How does a small protein hold a surface that is part exposed backbone and part oily side chain? Precorrin-2 dehydrogenase from Marinococcus poses this problem: a strand offers hydrogen-bonding groups, a neighboring helix presents aromatic and aliphatic residues, and nearby loops carry negative charges. Our candidate partner is a 69-residue minibinder. All structures and binding effects here are model predictions, and experiments might show otherwise.

The target sequence: MSDFLFPLAVNLDRAEVVIIGGGSVAERKAGKLLEANAAVTIVAPELSGGLKKLWEENKVGWKQKEGEPEDLKNAWLIISASGDKAAQQMIAGHKHPWQLVNGADNPSIGNVAFPASFKEDGVQISVSSGSNKPASVKEWKHYLQRLVKKQ

The starting binder: SNDELKTIILDLTLEDKQGNISKIRIQAQPYDYEDAKAIVRILVKRIRKIPGITVKAIARDDDGEIEIN

Modelled complex:
């Protein structure tokens, strides 16, 4: 694996995104995608409380079922977030080469990562880790937020 | 203008006392370039204060390496 994925800034305004999964990982991803004004559909048998609120507010779509190949067809970005190996295999086997996939529950099936990010004083700070320590990125984000805040 | 919105990339190579190398990339995307530069300077200054770590920091934008005092 190279040191870093290639960094892009992407305009997600009205981009079609499907999230396979309805738990806390899906909730966090949906929140960030909605900040970017993406068109988010959740495919999951159940939603977290936060996702259910977003659905009731008409901010996300919800297909109350397990993920199937038809659910991937028109998405520009697919988020694998169920933790279910069958769903991961379905995504890996049926994604088209032009679709972006974030393997939030299994990085090996995807080709896109969300860097840990935050905003401070009108600047967006994104943190990526090199090849050795991917788990440290969240800790670095937290630490950097503390370092930037005036104290 | 677009030049004032240039992204700053800060690449950090961190070595602990055991010789373990960590590589971190921090990307600062501004609406005001001078604010982004100020934040990058603060980060580098404070990261260099972490005990037991040797830090190599290189900052650049579209035009090349930039000075961080």
């Amino acid at each position: 694996m190279s040191d870093f994925l290639f960094p892009l800034a992407v305009n997600l305004d009205r981009a079609e995104v499907v999230i396979i999964g309805g738990g806390s990982v899906a909730e966090r991803k949906a929140g960030k995608l909605l900040e970017a004004n993406a068109a988010v559909t959740i495919v999951a048998p159940e939603l977290s409380g936060g996702l259910k609120k977003l659905w009731e507010e008409n901010k996300v779509g919800w297909k109350q079922k397990e993920g199937e190949p038809e659910d991937l067809k028109n998405a520009w970005l697919i988020i694998s977030a169920s933790g279910d190996k069958a769903a991961q295999q379905m995504i890996a086997g049926h994604k088209h080469p032009w679709q972006l996939v974030n393997g939030a529950d299994n990085p090996s099936i995807g080709n896109v990562a969300f860097p840990a990010s935050f905003k401070e004083d009108g600047v967006q700070i994104s943190v990526s880790s090199g090849s050795n320590k991917p788990a440290s990125v969240k800790e670095w984000k937290h630490y950097l937020q503390r370092l930037v805040k005036k104290q | 203008s677009n030049d004032e919105l240039k992204t700053i990339i800060l690449d950090l190579t961190l070595e602990d006392k055991q010789g373990n190398i960590s590589k971190i990339r921090i990307q600062a995307q501004p609406y005001d370039y001078e604010d982004a530069k100020a934040i990058v300077r603060i980060l580098v200054k404070r990261i260099r204060k972490i005990p037991g770590i040797t830090v190599k920091a290189i900052a650049r934008d579209d035009d090349g390496e930039i000075e961080i005092n």

We compare each mutant with the reference, the best design so far, beginning with the starting binder. Substitutions are always in the binder.

Problem: Binder I24, on the second strand, lies against target S129 and W140, while I47, on the helix, meets target L147. Could I24E/I47V cost the binder some of its grip?

Solution: Yes, the predicted grip loosens greatly, and no reliable bound arrangement emerges. A carboxylate probably fits poorly against tryptophan, though shortening residue 47 may also contribute.

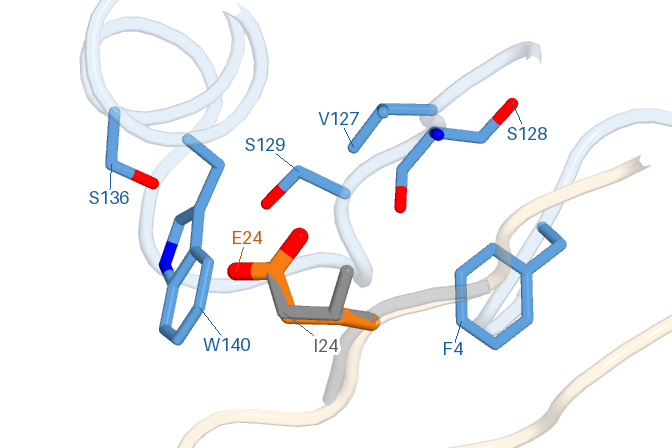
I24E is overlaid on the reference pose near target S129 and W140, with the old side chain gray, the new one orange and target residues blue. The close-ups each come from a single predicted structure, whose polar contacts are dashed; some don't hold up in repeat predictions, and the text doesn't count them.

Problem: On the binder's second strand, I26 rests on target L144, and P30 grazes target G122 and V123. True or false: I26L/P30L would outperform the reference.

Solution: False, it is predicted to underperform, and its placement is uncertain. Both positions stay nonpolar, so altered side-chain shape or the loss of proline's rigidity may be responsible.

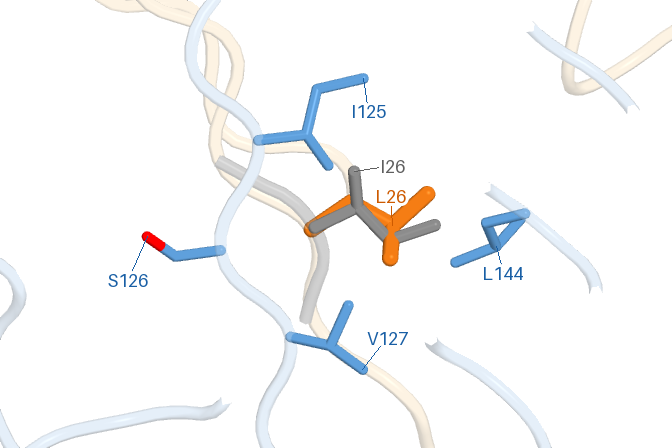
I26L is shown with target I125, V127 and L144.

Problem: On the same strand, binder K23 forms a salt bridge with target D3 and a backbone hydrogen bond with target G130, while I21 has no lasting partner. Does I21H/K23M make the binder stick better?

Solution: No, modelled binding worsens, with no dependable structure to inspect. Methionine cannot pair with aspartate's charge, a plausible cause, although the histidine's effect is not separated.

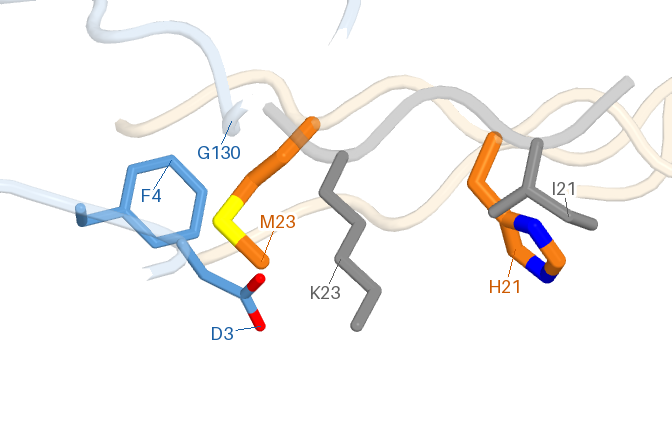
K23M and I21H are overlaid on the reference pose near target D3, F4 and G130.

Problem: Binder strand residue A28 lightly brushes target V123, Q124 and I125, and helix residue L43 nestles against target L144 and V148. Should we expect A28S/L43F to boost binding?

Solution: No, expect a decline. The mutant cannot be placed with confidence. Phenylalanine may be too bulky between the helices, or serine too polar beside the target's aliphatic residues.

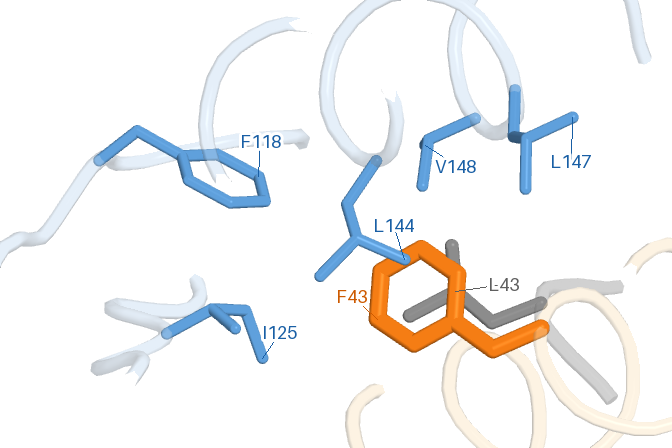
L43F appears among target I125, L144, L147 and V148.

Problem: Binder I26 contacts target L144, while D35, on the helix, only skims target D121 and V123. Could I26Q/D35Y loosen the binder's hold?

Solution: Yes, the computed hold weakens sharply, and the new contacts are uncertain. Burying an amide against leucine is probably costly, but the tyrosine may share the blame.

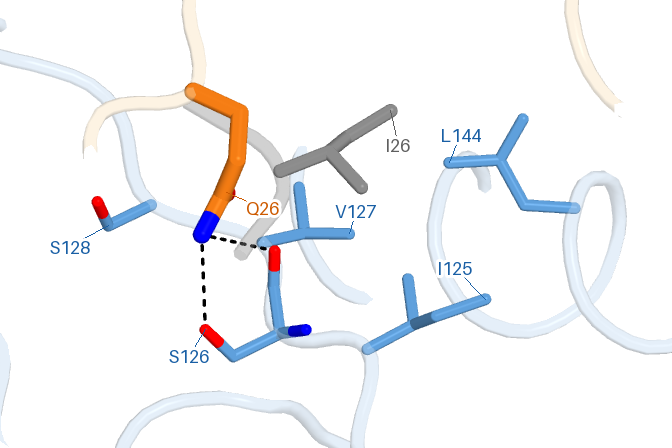
I26Q is drawn beside target I125, V127 and L144.

Problem: Binder strand residue Q29 pairs its backbone with target Q124, and D35 sits at the fringe of target D121. True or false: Q29T/D35K would bind better than the reference.

Solution: True, it is predicted to bind better and becomes the reference. T29 keeps the backbone bond and K35 forms a salt bridge with target D121, although binder Y31 leaves target G122. Turning like charges into opposite ones probably helps, as may threonine's preference for strands; this pair cannot divide the credit.

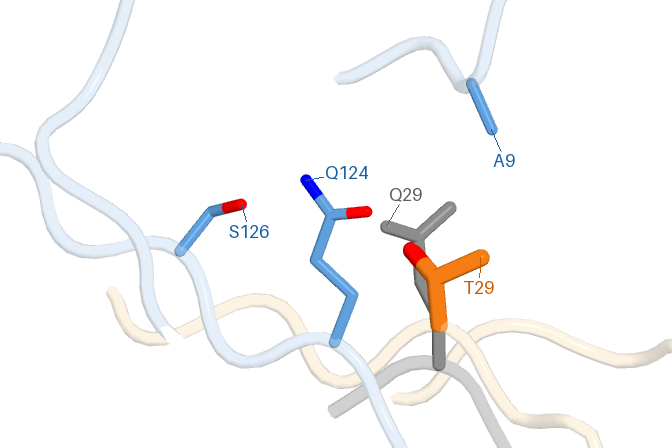
Q29T is shown with target A9, Q124 and S126.

Problem: In this reference, binder strand residue Q27 hydrogen-bonds to the backbones of target L8 and S126. Helix residue R46 bonds to the backbones of target L147, K150 and Q151 and leans on the first two. Does Q27V/R46G make the binder stick better?

Solution: No, predicted binding stays roughly where it is, so neither substitution is kept. V27 retains the S126 bond and meets target P7, while G46 hardly reaches the target. Binder I39, I42 and L43 gain contacts with target V148, Q151 and L147, respectively, so new packing may offset lost hydrogen bonds.

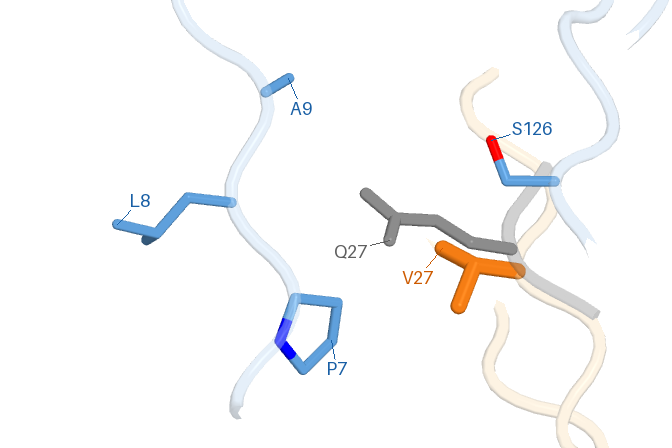
Q27V is shown with target P7, L8, A9 and S126.

Problem: Binder I39, on the helix, lies against target E120, V123 and I125, and Q27 bonds to target L8 and S126. Should we expect a boost from Q27T/I39R?

Solution: No, expect weaker binding. T27 keeps the S126 bond and touches target P7; R39 trades its packing for a salt bridge with target D121. Another charge pair there may be poor compensation for nonpolar contact.

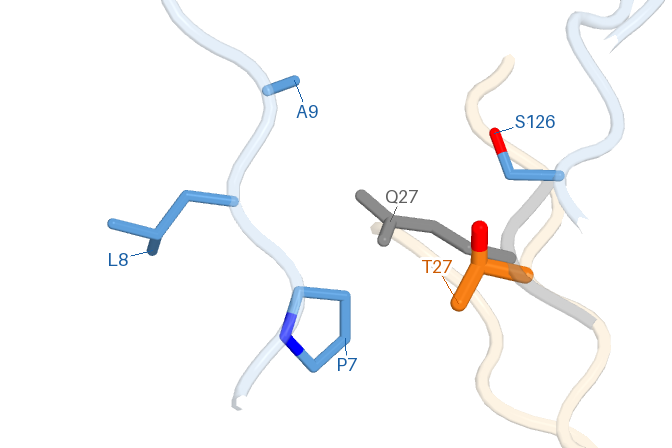
Q27T appears beside target P7, L8 and S126.

Problem: On the binder's helix, A36 and I39 both press on target V123, with I39 also reaching target E120 and I125. Could A36L/I39V cost some grip?

Solution: Yes, the modelled loss is large, and no trustworthy pose remains. Leucine may crowd a space suited to alanine, while valine may fall short of isoleucine's partners.

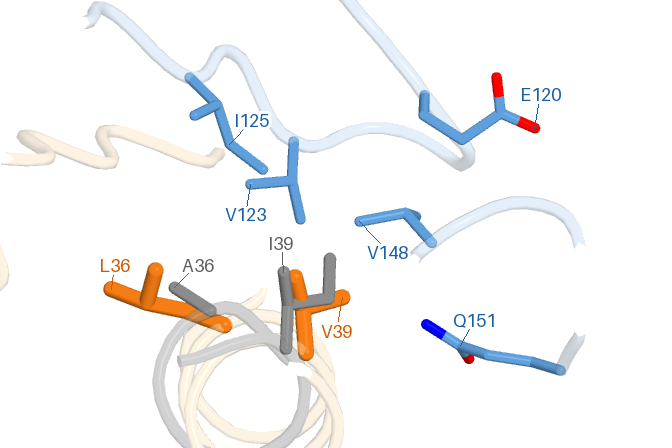
A36L and I39V are drawn with target E120, V123, I125 and V148.

Problem: Binder Q27 and T29 pair with target S126 and Q124 along the strand, and Q27 also bonds to target L8. True or false: Q27F/T29S would outperform the reference.

Solution: False, it is expected to underperform. Both strand bonds survive, F27 spreads over target P7, L8 and S126, and binder I47 and I50 gain packing. These contacts do not explain the decline; serine's weaker preference for strands is one possibility.

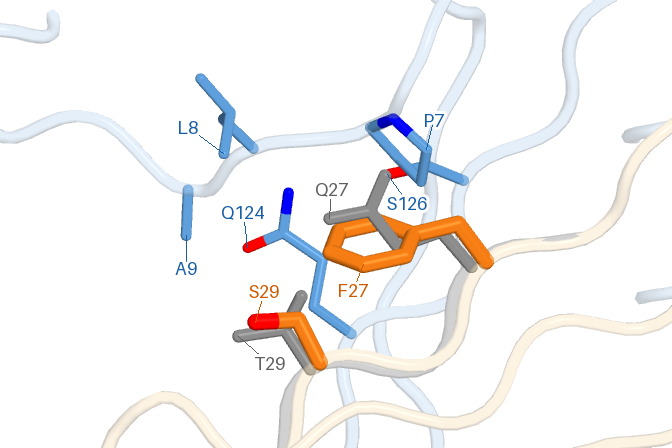
Q27F and T29S are shown with target P7, L8, Q124 and S126.

Problem: Binder I24 sits against target S129 and W140, and Q27 reaches the backbones of target L8 and S126. Does I24F/Q27E help the binder stick?

Solution: No, computed binding is far worse. F24 keeps the same partners, E27 exchanges the L8 bond for contact with target P7, and binder I9 loses that proline. Binder I47 gains target W140 and L144, but an oversized ring or a charge on a nonpolar patch may outweigh this.

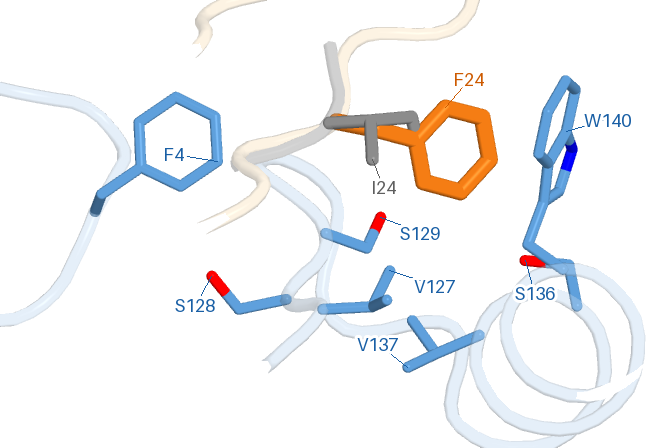
I24F appears among target F4, S129, V137 and W140.

Problem: Binder strand residue R25 lies on target F4 and pairs with the backbone of target S128, while K35 bridges to target D121. Should we expect R25Y/K35E to strengthen binding?

Solution: No, expect a steep decline, with no clear bound arrangement. Glutamate probably repels target D121, which fits the earlier result with lysine, though tyrosine may add its own penalty.

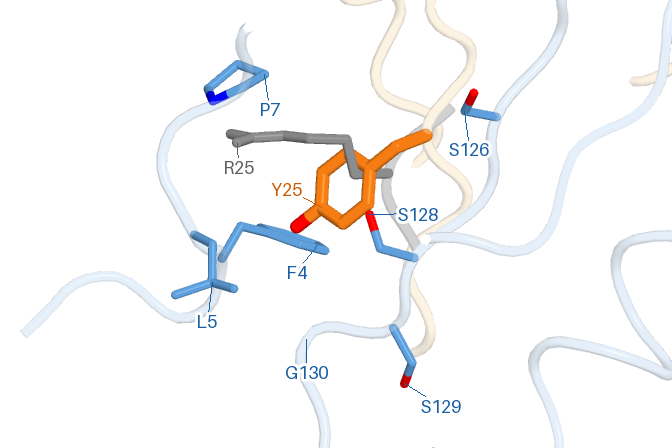
R25Y is overlaid on the reference pose near target F4, P7 and S128.

Problem: Binder R25 and Q27 pair with target S128 and S126, and also reach target F4 and L8, respectively. Could R25Y/Q27S weaken the grip?

Solution: Yes, the predicted grip loosens. Y25 now meets target P7 and pairs with S126, leaving S27 faintly touching target V123 and Q124. The strand appears to slip by two residues, which could explain why binder K23 loses target D3, I24 loses target S129 and I39 loses target I125.

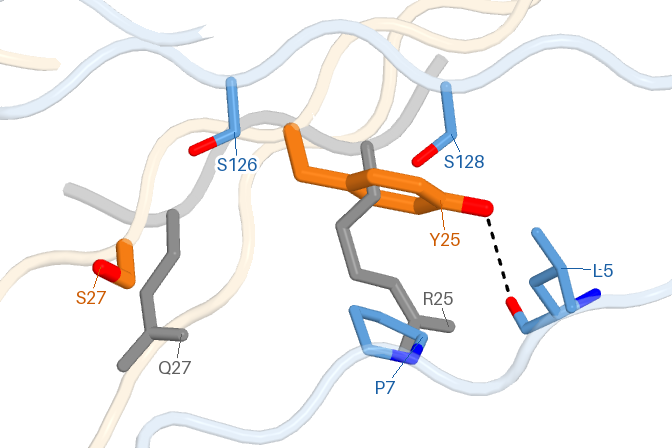
R25Y and Q27S are shown near target P7, S126 and S128, with the old binder overlaid on the new pose.

Problem: Binder L43 spans target L144 and V148, and Q27 bonds to target L8 and S126. True or false: Q27L/L43V would beat the reference.

Solution: False, its modelled binding is weaker. L27 keeps the S126 bond and touches target P7, but V43 reaches only target L144. Binder I39 shifts from target I125 to V148, and binder I9 loses target P7. Valine may underfill a space that phenylalanine overfills, though neither is tested alone.

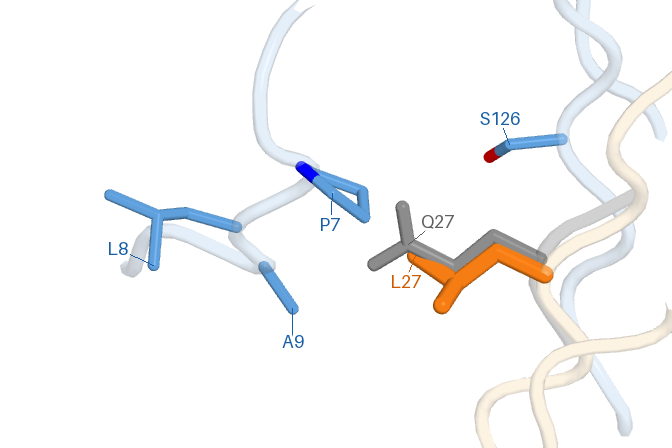
Q27L is drawn with target P7, L8 and S126.

Problem: Binder I24 covers target S129 and W140, and K35 pairs with target D121. Does I24V/K35L make the binder stick more firmly?

Solution: No, predicted binding worsens. V24 retains only W140, and L35 touches target D121 and V123 without a salt bridge. Binder I39 also loses target E120 and I125. Reduced packing and the missing charge are both plausible causes.

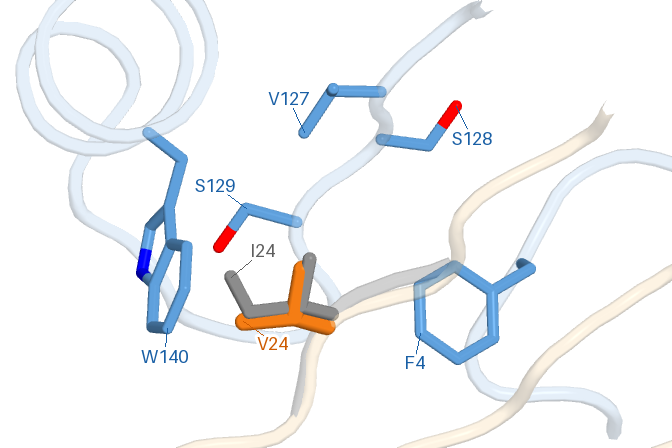
I24V appears beside target V127, S129 and W140.

Problem: Binder T7, on the first strand, just brushes target A9, while R46 bonds to the backbones of target L147, K150 and Q151. Should we expect T7M/R46G to boost binding?

Solution: Yes, a boost is predicted, and this mutant becomes the reference. M7 settles against target L8 and A9. G46 gives up arginine's bonds, yet binder L43 gains target L147, and I47 gains target W140 and L144. Removing arginine may let the helix reseat. Since R46G only ties when paired with Q27V, methionine's longer nonpolar reach probably contributes.

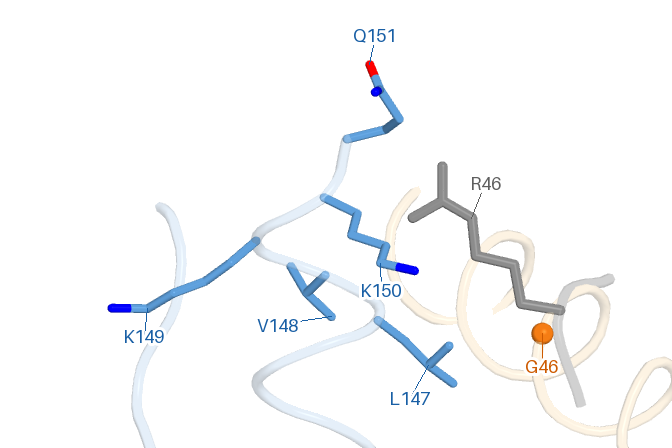
R46G is shown with target L147, K150 and Q151.

Problem: Binder Q27 still bonds to target L8 and S126, and P30 makes only glancing contact with target G122 and V123. Could Q27V/P30S cost the binder some grip?

Solution: No, the computed grip tightens, and both substitutions are kept. V27 preserves the S126 bond and rests on target P7; S30 hydrogen-bonds to the backbone of target G122 and contacts V123. Binder I26, I39 and L43 gain target V127, V148 and I125, respectively. Serine can donate a hydrogen bond where proline cannot, and valine suits strands, so either may improve the fit.

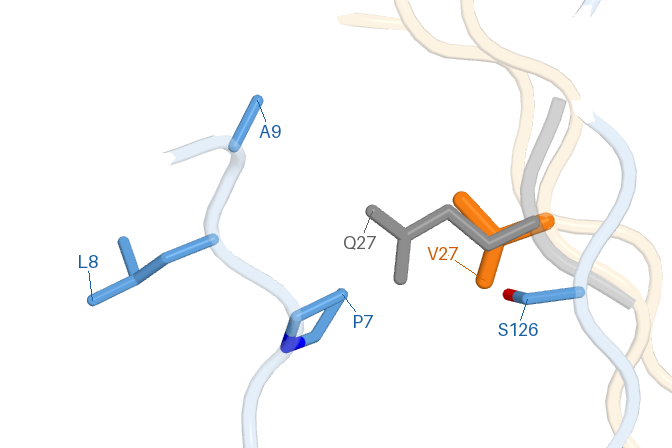
Q27V is drawn beside target P7, L8, A9 and S126.

The best design of the series carries T7M/Q27V/Q29T/P30S/D35K/R46G. It is predicted to bind far better than the starting binder, and its interface is modelled with confidence.

Its sequence: SNDELKMIILDLTLEDKQGNISKIRIVATSYDYEKAKAIVRILVKGIRKIPGITVKAIARDDDGEIEIN

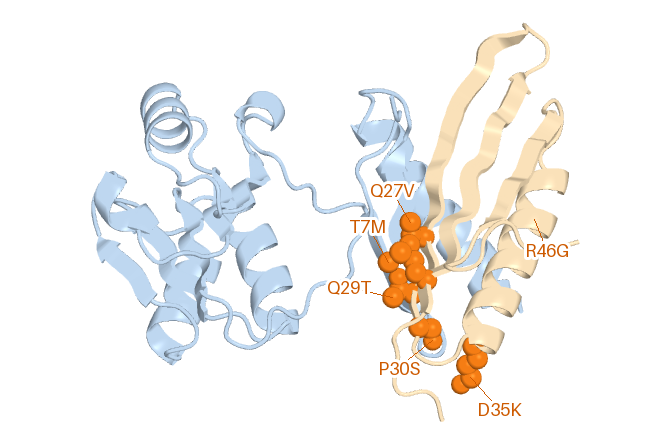
The whole final complex shows the target in pale blue and the binder in pale orange, with side chains that differ from the start as orange spheres.

What, then, does this target want? The predictions favor a strand held in register, with binder positions 23, 25, 27 and 29 pairing their backbones with target G130, S128, S126 and Q124, and a serine at 30 bonding to target G122. They favor lysines at 23 and 35, facing target D3 and D121, arginine at 25 over target F4, and nonpolar side chains at 7, 9 and 27 around target P7.

Beside the strand, they favor closely sized aliphatic residues: isoleucines at binder 24, 26, 39 and 47 and leucine at 43, covering target V123, I125, V127 and the helix face from W140 to V148. Binder L14 and I50 add to the cover on target W140, position 36 stays small, and glycine serves at 46. Because the substitutions come in pairs, each warning is an inference, but the predictions argue against polar or charged residues in this nonpolar core, against enlarging or trimming its side chains, and against tyrosine at 25 or an acid at 35.